Student: The target is a recombinase family protein from Erythrobacteraceae, and the binder is a nanobody. What chemical problem does the site pose?

Target sequence: MTKAFEYVRCSSNSQSTAASIATQNDAIARAAASCGVHLQRVFADIGPTGSSQSELEHLVKAAESGGVSAIVVANKTRLSRSIAELRRLEERFSAAGIEIIDAEG

Starting nanobody: QVQLVESGGALVQPGGSLRLSCAASGFTSDYYLMRWYRQAPGKEREWVAGMLSGSRRASYEDSVKGRFTISRDDARNTVYLQMNSLKPEDTAVYYCNVFLDRDYWGQGTQVTVSS

Co-folded model of the target and the binder:
Amino acid sequence: MTKAFEYVRCSSNSQSTAASIATQNDAIARAAASCGVHLQRVFADIGPTGSSQSELEHLVKAAESGGVSAIVVANKTRLSRSIAELRRLEERFSAAGIEIIDAEG
Amino acid sequence: QVQLVESGGALVQPGGSLRLSCAASGFTSDYYLMRWYRQAPGKEREWVAGMLSGSRRASYEDSVKGRFTISRDDARNTVYLQMNSLKPEDTAVYYCNVFLDRDYWGQGTQVTVSS
């Protein structure tokens, strides 16, 4: 069975943060089931917009060390809102044989 | 200020069970990643289990899957690690960890599995 990491990101806003986490978790779980991947570990960055994405950095290093072949996100903007940064991440994952599964399309 | 205090570590026989507790305080929100790590003598600290606040899904390192269960009691603001079918290789100091804007760690609790 294909093994994957999941990544969740929200800004720290107490009124919407729990709902955003729940929505992302549901989307990721459905996509993982649909694609037949096993979710090994969750990495999450929860904090103000523009804050460090240190959990994403941990995820990238762990994925490059092997053991997973996919990353599941609710949508790709959770990884980065910068098109240039997202393309660099996609290239880096592709070079390591890691697929990005975007649950919302 | 965030404080994490682990308890429940003990000496047990192989095949035995323990429940670790992590009392958490000082959080201003309920959107944090809750994890357990362990460190055996002479080894690096390794991730064991994780659970994102608000999620009902937990993740486990392969060697503990099916034997360990992470859970949370929201009313007591406490994270648990139920450890069943313990083996000598589970011997370690177990650390509660919360990640928010940085890592917060407890002091650790010793688990020893020995005949």

Tutor: Its strands and helices place hydrophobic side chains among charged and polar ones, so a binder must cover the former while giving the latter partners. All the structures and binding effects here are a prediction model's presumably sensible guesses, not measurements.

Numbering runs sequentially along each chain, without an antibody scheme. At the start, binder Y31 rests on target T17, and binder L52 covers target V8, I21, A44 and I46. Binder R35 and R57 form salt bridges with target E55 and E6, respectively.

Student: Taking that design as the reference, what does L33K/L52M do?

Tutor: This mutant is predicted to bind far worse. Binder L33 in CDR1 only grazes the target, while L52 in CDR2 covers the hydrophobic patch. The mutant has no reliable placement. Lysine may bring a charge too near that patch, but either change could be responsible.

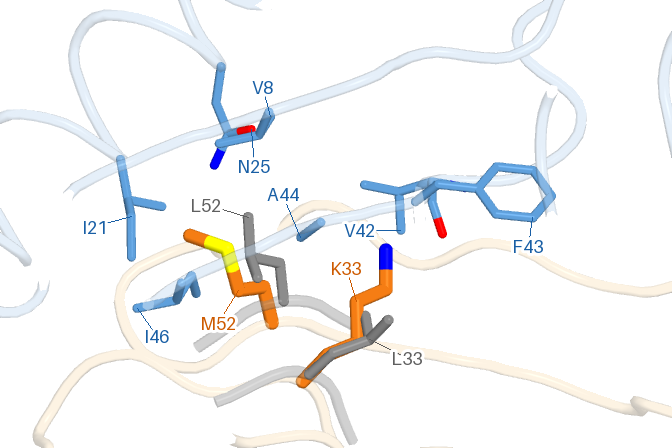
L33K/L52M overlaid on the reference pose, with old side chains gray, new ones orange, and target residues including V8, I21 and A44 blue. Only one of the repeated predictions is pictured each time, with dashes for its possible hydrogen bonds; the description keeps to bonds found in a majority of the models.

Student: What about S29A in CDR1?

Tutor: It is expected to help, and becomes the reference. Neither serine nor alanine makes a lasting target contact. Binder F99 gains packing against target H58, but the contacts do not really explain the improvement.

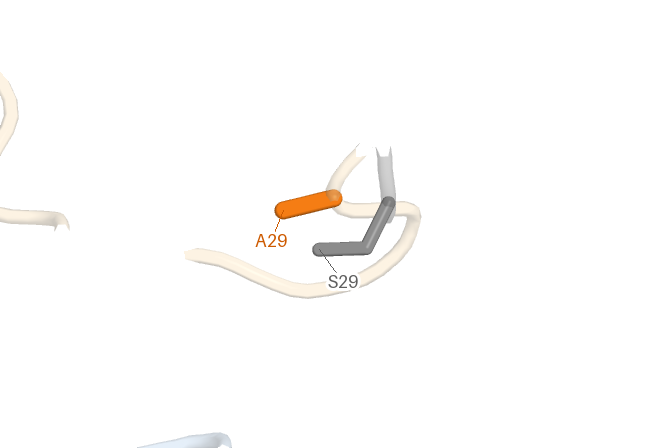
S29A with the old binder overlaid on the new pose and no target residue near enough to draw.

Student: And Y31Q, in the same loop?

Tutor: Predicted affinity falls sharply. The tyrosine lies against target T17, A18 and I21, and with glutamine the binder has no dependable pose. A flexible polar amide probably cannot replace the ring's broad packing surface on this helix.

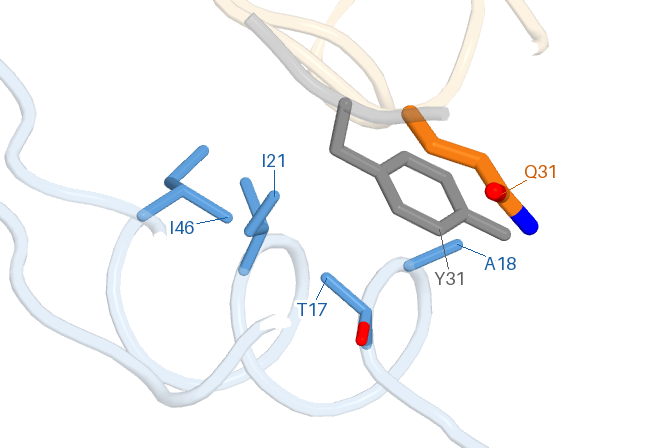
Y31Q beside target T17, A18, I21 and I46.

Student: How does R57N in CDR2 fare?

Tutor: It is expected to hurt badly. Besides its salt bridge to target E6, the arginine leans on target N25 and hydrogen-bonds to its backbone. The mutant's placement is uncertain, but asparagine is neutral and presumably too short to span both partners.

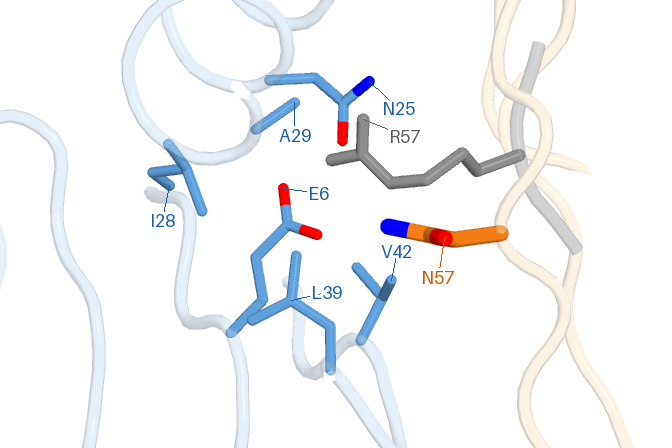
R57N near target E6, N25 and L39.

Student: Suppose the changes are S59E/R102K?

Tutor: They are expected to reduce affinity greatly. Binder S59 in CDR2 touches target R41, whereas R102 in CDR3 only brushes target Q53. No clear pose emerges. Glutamate might seem a partner for R41, but target E6 is also nearby and could repel it. Its effect cannot be separated from the lysine's.

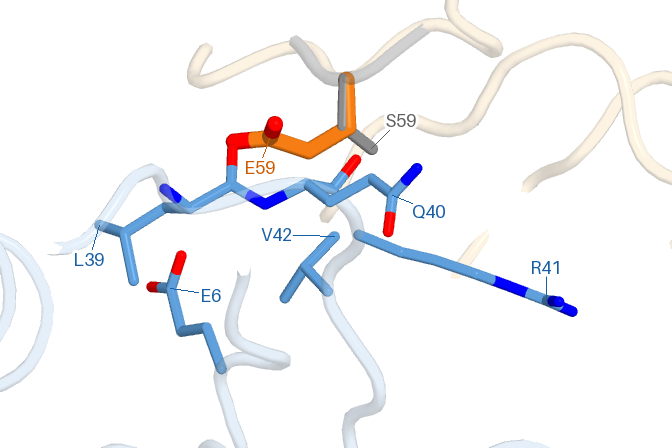
S59E overlaid on the reference pose near target E6, Q40 and R41.

Student: What happens with S55Y/R102N?

Tutor: Predicted affinity stays about level, so the reference stands. In CDR2, serine's hydrogen bond to target N25 gives way to a tyrosine that bonds to target E6 and packs against V8, I21, N25 and V42. Binder N102 has no stable contact, and binder L33 and F99 lose some packing while other contacts form. The gains and losses may cancel.

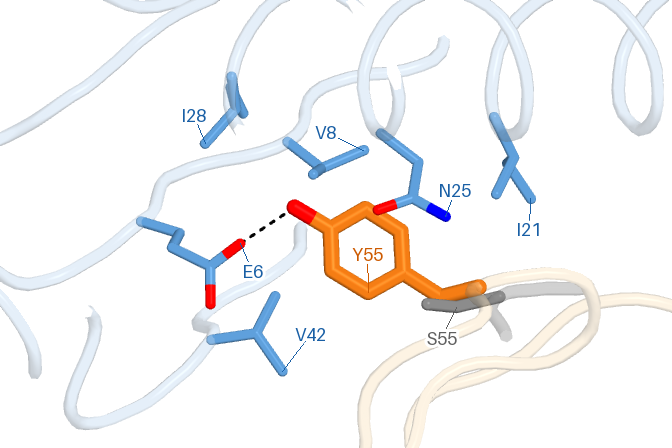
S55Y among target E6, V8, I21, N25 and V42.

Student: And replacing two arginines, with R35G/R57S?

Tutor: Much worse binding is predicted. The changes remove the CDR1 salt bridge to target E55 and the CDR2 one to target E6, and the binder cannot be placed reliably. Binder R35 also sits near the like charge of target R41, but any relief from removing it seems outweighed.

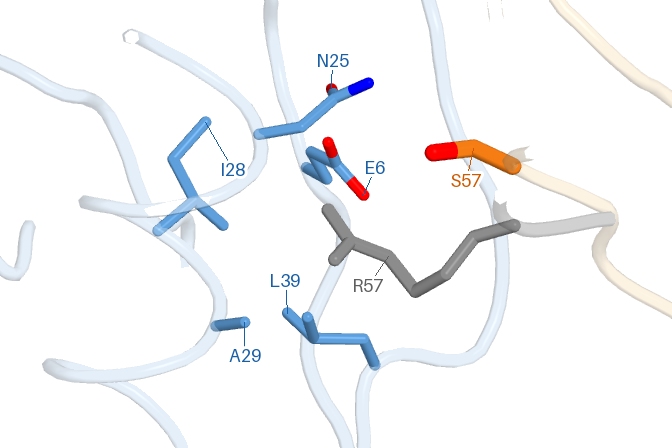
R57S overlaid on the reference pose near target E6, N25 and I28.

Student: What do aliphatic side chains do, as in Y31I/R57L?

Tutor: Predicted affinity drops steeply, and the pose is unresolved. Isoleucine lacks the flat ring that meets target T17, A18 and I21, and leucine cannot pair with target E6. Hydrophobicity alone appears insufficient at one or both positions.

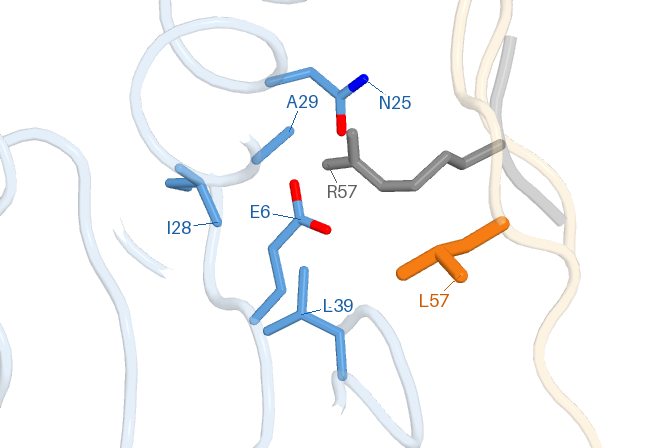
R57L beside target E6, N25, I28 and L39.

Student: How about Y31F/R35E?

Tutor: That pair is expected to hurt severely, leaving no trustworthy pose. Phenylalanine keeps the ring and drops the hydroxyl, while glutamate reverses the charge facing target E55. Repulsion between the acids is a plausible cause, though the hydroxyl may matter too.

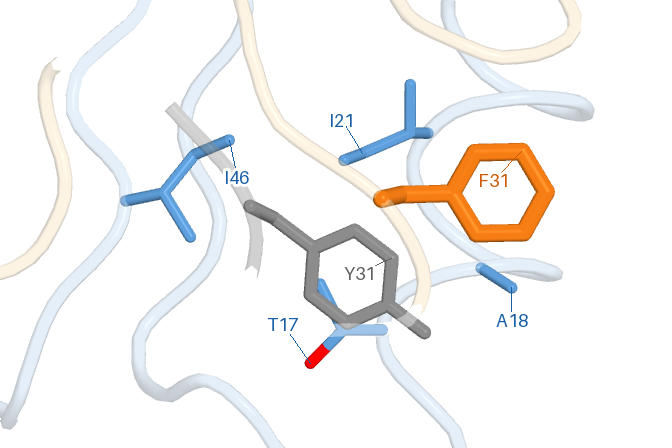
Y31F next to target T17, A18, I21 and I46.

Student: What is predicted for S59H/L100N?

Tutor: It is predicted to bind better, and both changes join S29A in the reference. Where serine touches target R41, histidine hydrogen-bonds to target E6 and the L39 backbone and lies along L39 through V42. A compact ring with polar nitrogens seems well suited to this mixed surface. Binder D62 also gains a hydrogen bond to target Q40, though binder L33 and L52 lose some packing. In CDR3, position 100 goes from no lasting contact to grazing target I46. Histidine looks the likelier contributor, but this mutant does not isolate it.

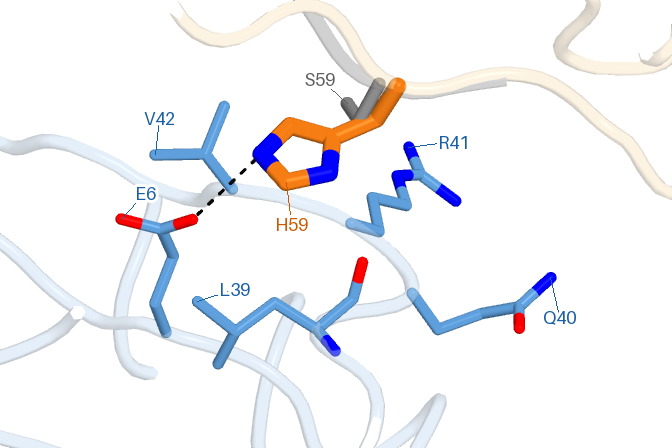
S59H alongside target E6, L39, Q40, R41 and V42.

Student: From there, what does L52W do?

Tutor: It is expected to reduce affinity. Leucine now contacts target V8, I21 and A44. Tryptophan keeps these, adds V42 and I46, and hydrogen-bonds to N25. However, binder Y31 loses target T17, and binder Y37 loses a hydrogen bond to target R41. The larger ring may win its contacts by shifting the rest of the interface.

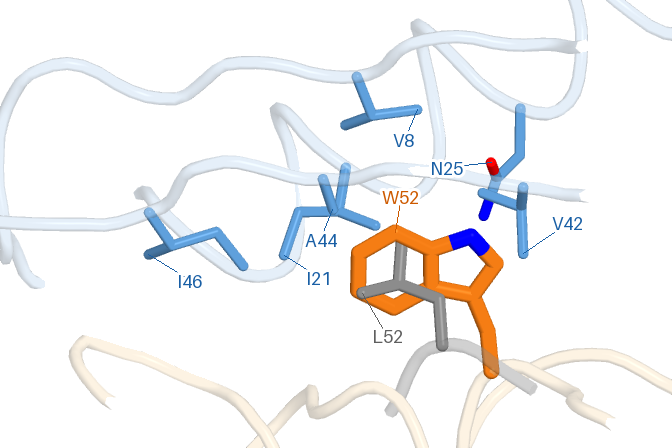
L52W among target V8, I21, N25, V42 and A44.

Student: And Y31R/G54R?

Tutor: Predicted affinity falls a long way. Binder Y31 packs against target T17, A18, I21 and I46 in this reference, and G54 in CDR2 skims target I21 and N25. With no settled pose, the cause is uncertain: losing the ring, crowding the glycine's space and putting charges by hydrophobic residues could all contribute.

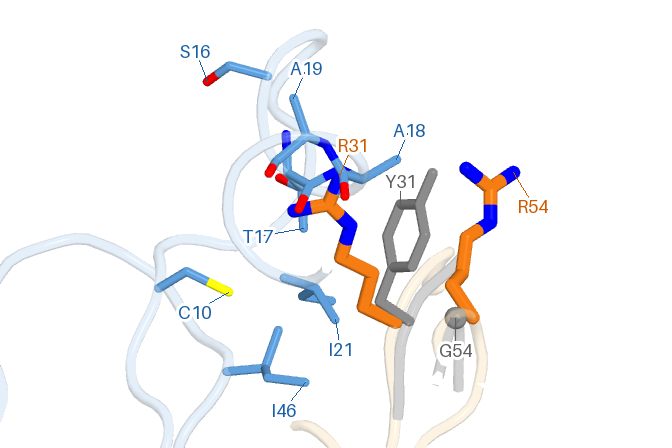
Y31R/G54R overlaid on the reference pose near target T17, A18, I21 and I46.

Student: What about R57F alone?

Tutor: It is predicted to bind far worse. The ring finds packing on target N25 and A29, but gives up the E6 salt bridge and the hydrogen bond to the N25 backbone. Binder Y31 also loses target A18. Together with R57N, this suggests that the position needs arginine's combination of reach, charge and hydrogen bonding.

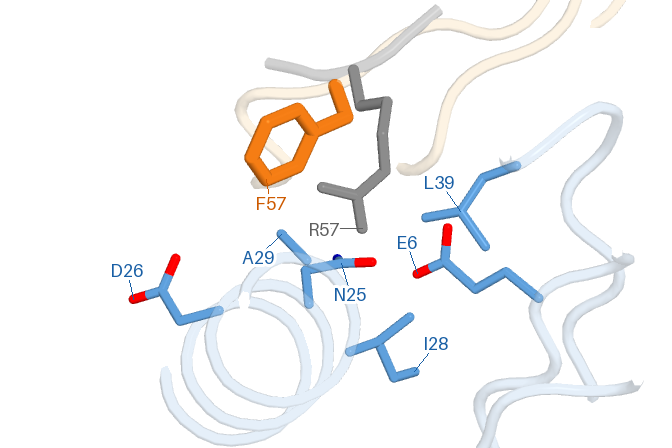
R57F near target E6, N25 and A29.

Student: How does H59W/N100I compare with the reference?

Tutor: A large fall in affinity is predicted, with no convincing pose. Tryptophan is bulkier than histidine and has just one ring nitrogen, so it probably cannot bond to both target E6 and the L39 backbone. Binder N100 only grazes target I46, but its replacement may share the blame.

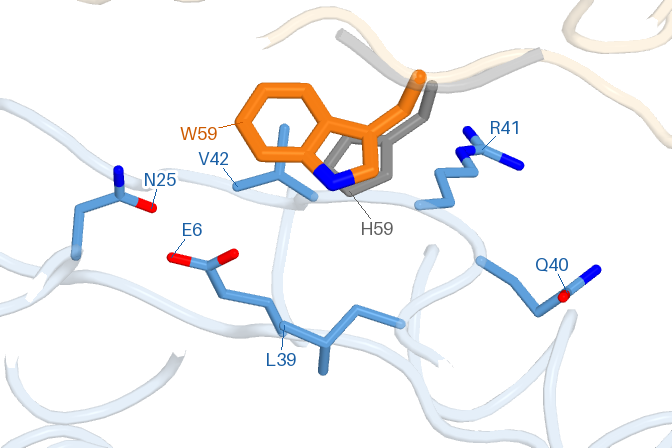
H59W beside target E6, L39, Q40 and R41.

Student: And Y31F/H59S?

Tutor: This is expected to hurt greatly. Serine loses histidine's hydrogen bonds and hardly reaches target Q40, R41 and V42, while phenylalanine holds none of tyrosine's contacts steadily. Binder R57 also loses its bond to the target N25 backbone, and extra packing by binder F99 apparently cannot compensate. Both changed positions lose contacts, so neither takes sole blame.

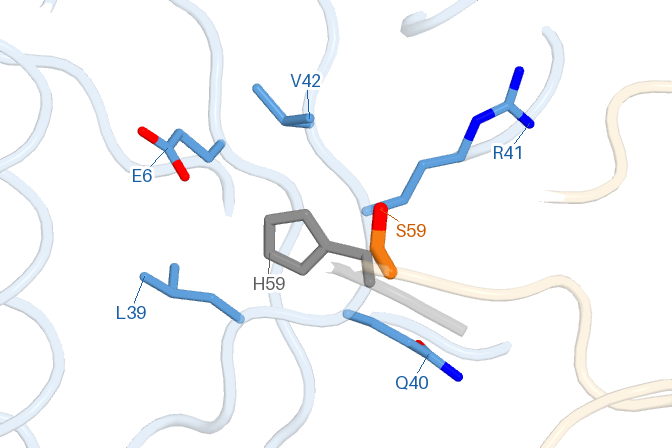
H59S next to target E6, Q40, R41 and V42.

Student: What comes of R56P/D101N?

Tutor: It is expected to enhance affinity, and the reference takes on both changes. In CDR3, D101 merely brushes target I46, whereas N101 makes a backbone-to-backbone hydrogen bond with it and rests against target G47 and P48. Removing a negative charge may let the loop approach this strand, which carries target D45. Binder L33 and L52 gain packing too. Position 56 has no steady target contact before or after, although proline could stiffen CDR2, so the credit remains undivided.

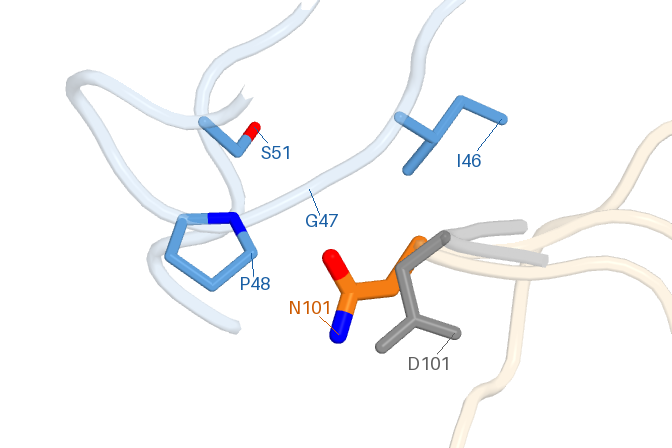
D101N beside target I46, G47, P48 and S51.

Student: What does S55F do?

Tutor: Predicted affinity is essentially unchanged, and the reference keeps serine. That serine now only skims target N25. Phenylalanine reaches target I21 and A22, but binder L52 loses target V8 and A44. As with tyrosine here, a ring seems to trade one set of contacts for another.

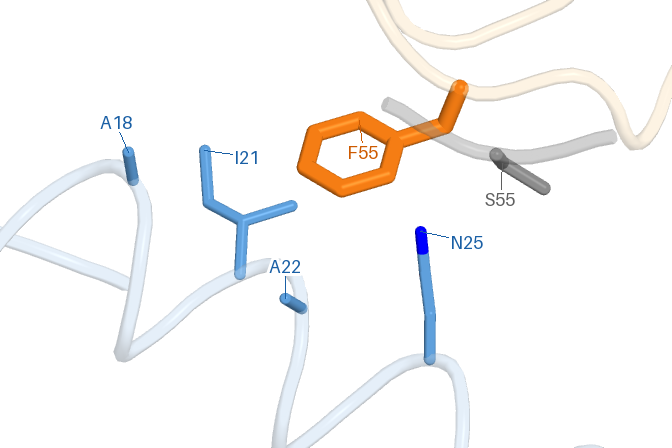
S55F near target A18, I21, A22 and N25.

Student: Which design comes out best overall?

Tutor: The one carrying S29A/R56P/S59H/L100N/D101N. It is predicted to bind far better than the start, and its interface is modelled with confidence.

Its sequence is: QVQLVESGGALVQPGGSLRLSCAASGFTADYYLMRWYRQAPGKEREWVAGMLSGSPRAHYEDSVKGRFTISRDDARNTVYLQMNSLKPEDTAVYYCNVFNNRDYWGQGTQVTVSS

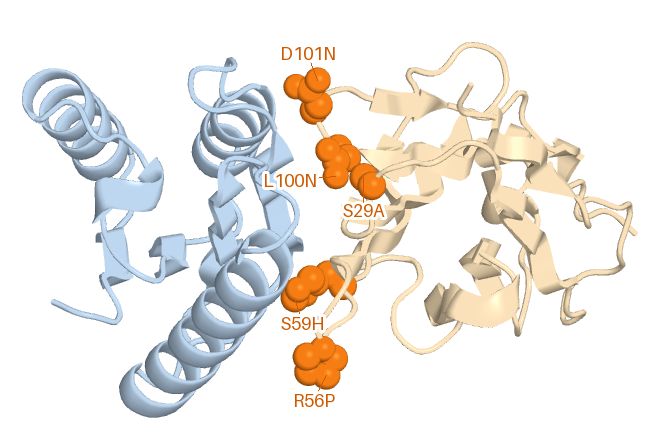
The final complex, with the target pale blue, the binder pale orange and side chains that differ from the start as orange spheres.

Student: So what does this target want from a binder?

Tutor: The predictions favor polar anchors around a modest hydrophobic center. Binder R57 and H59 both engage target E6, and each also bonds to the target backbone, while binder R35 pairs with target E55. For packing, they favor tyrosine at binder position 31 against target T17, A18 and I21, and leucines at 33 and 52 over the strand surface around target A44. Framework W47 rests on target R41. In CDR3, F99 lies against target D45 and E55, and neutral asparagines at 100 and 101 follow target I46 through P48, though each arrives with a second change.

They argue against replacing binder Y31 or R57, or enlarging L52 to tryptophan. Less certainly, since the evidence comes from double mutants, they disfavor acids at binder positions 35 and 59, tryptophan at 59, and positive charges at 33 and 54. Rings at binder position 55 bring no predicted gain, so extra contacts seem worth having only when they outweigh what the rest of the interface gives up.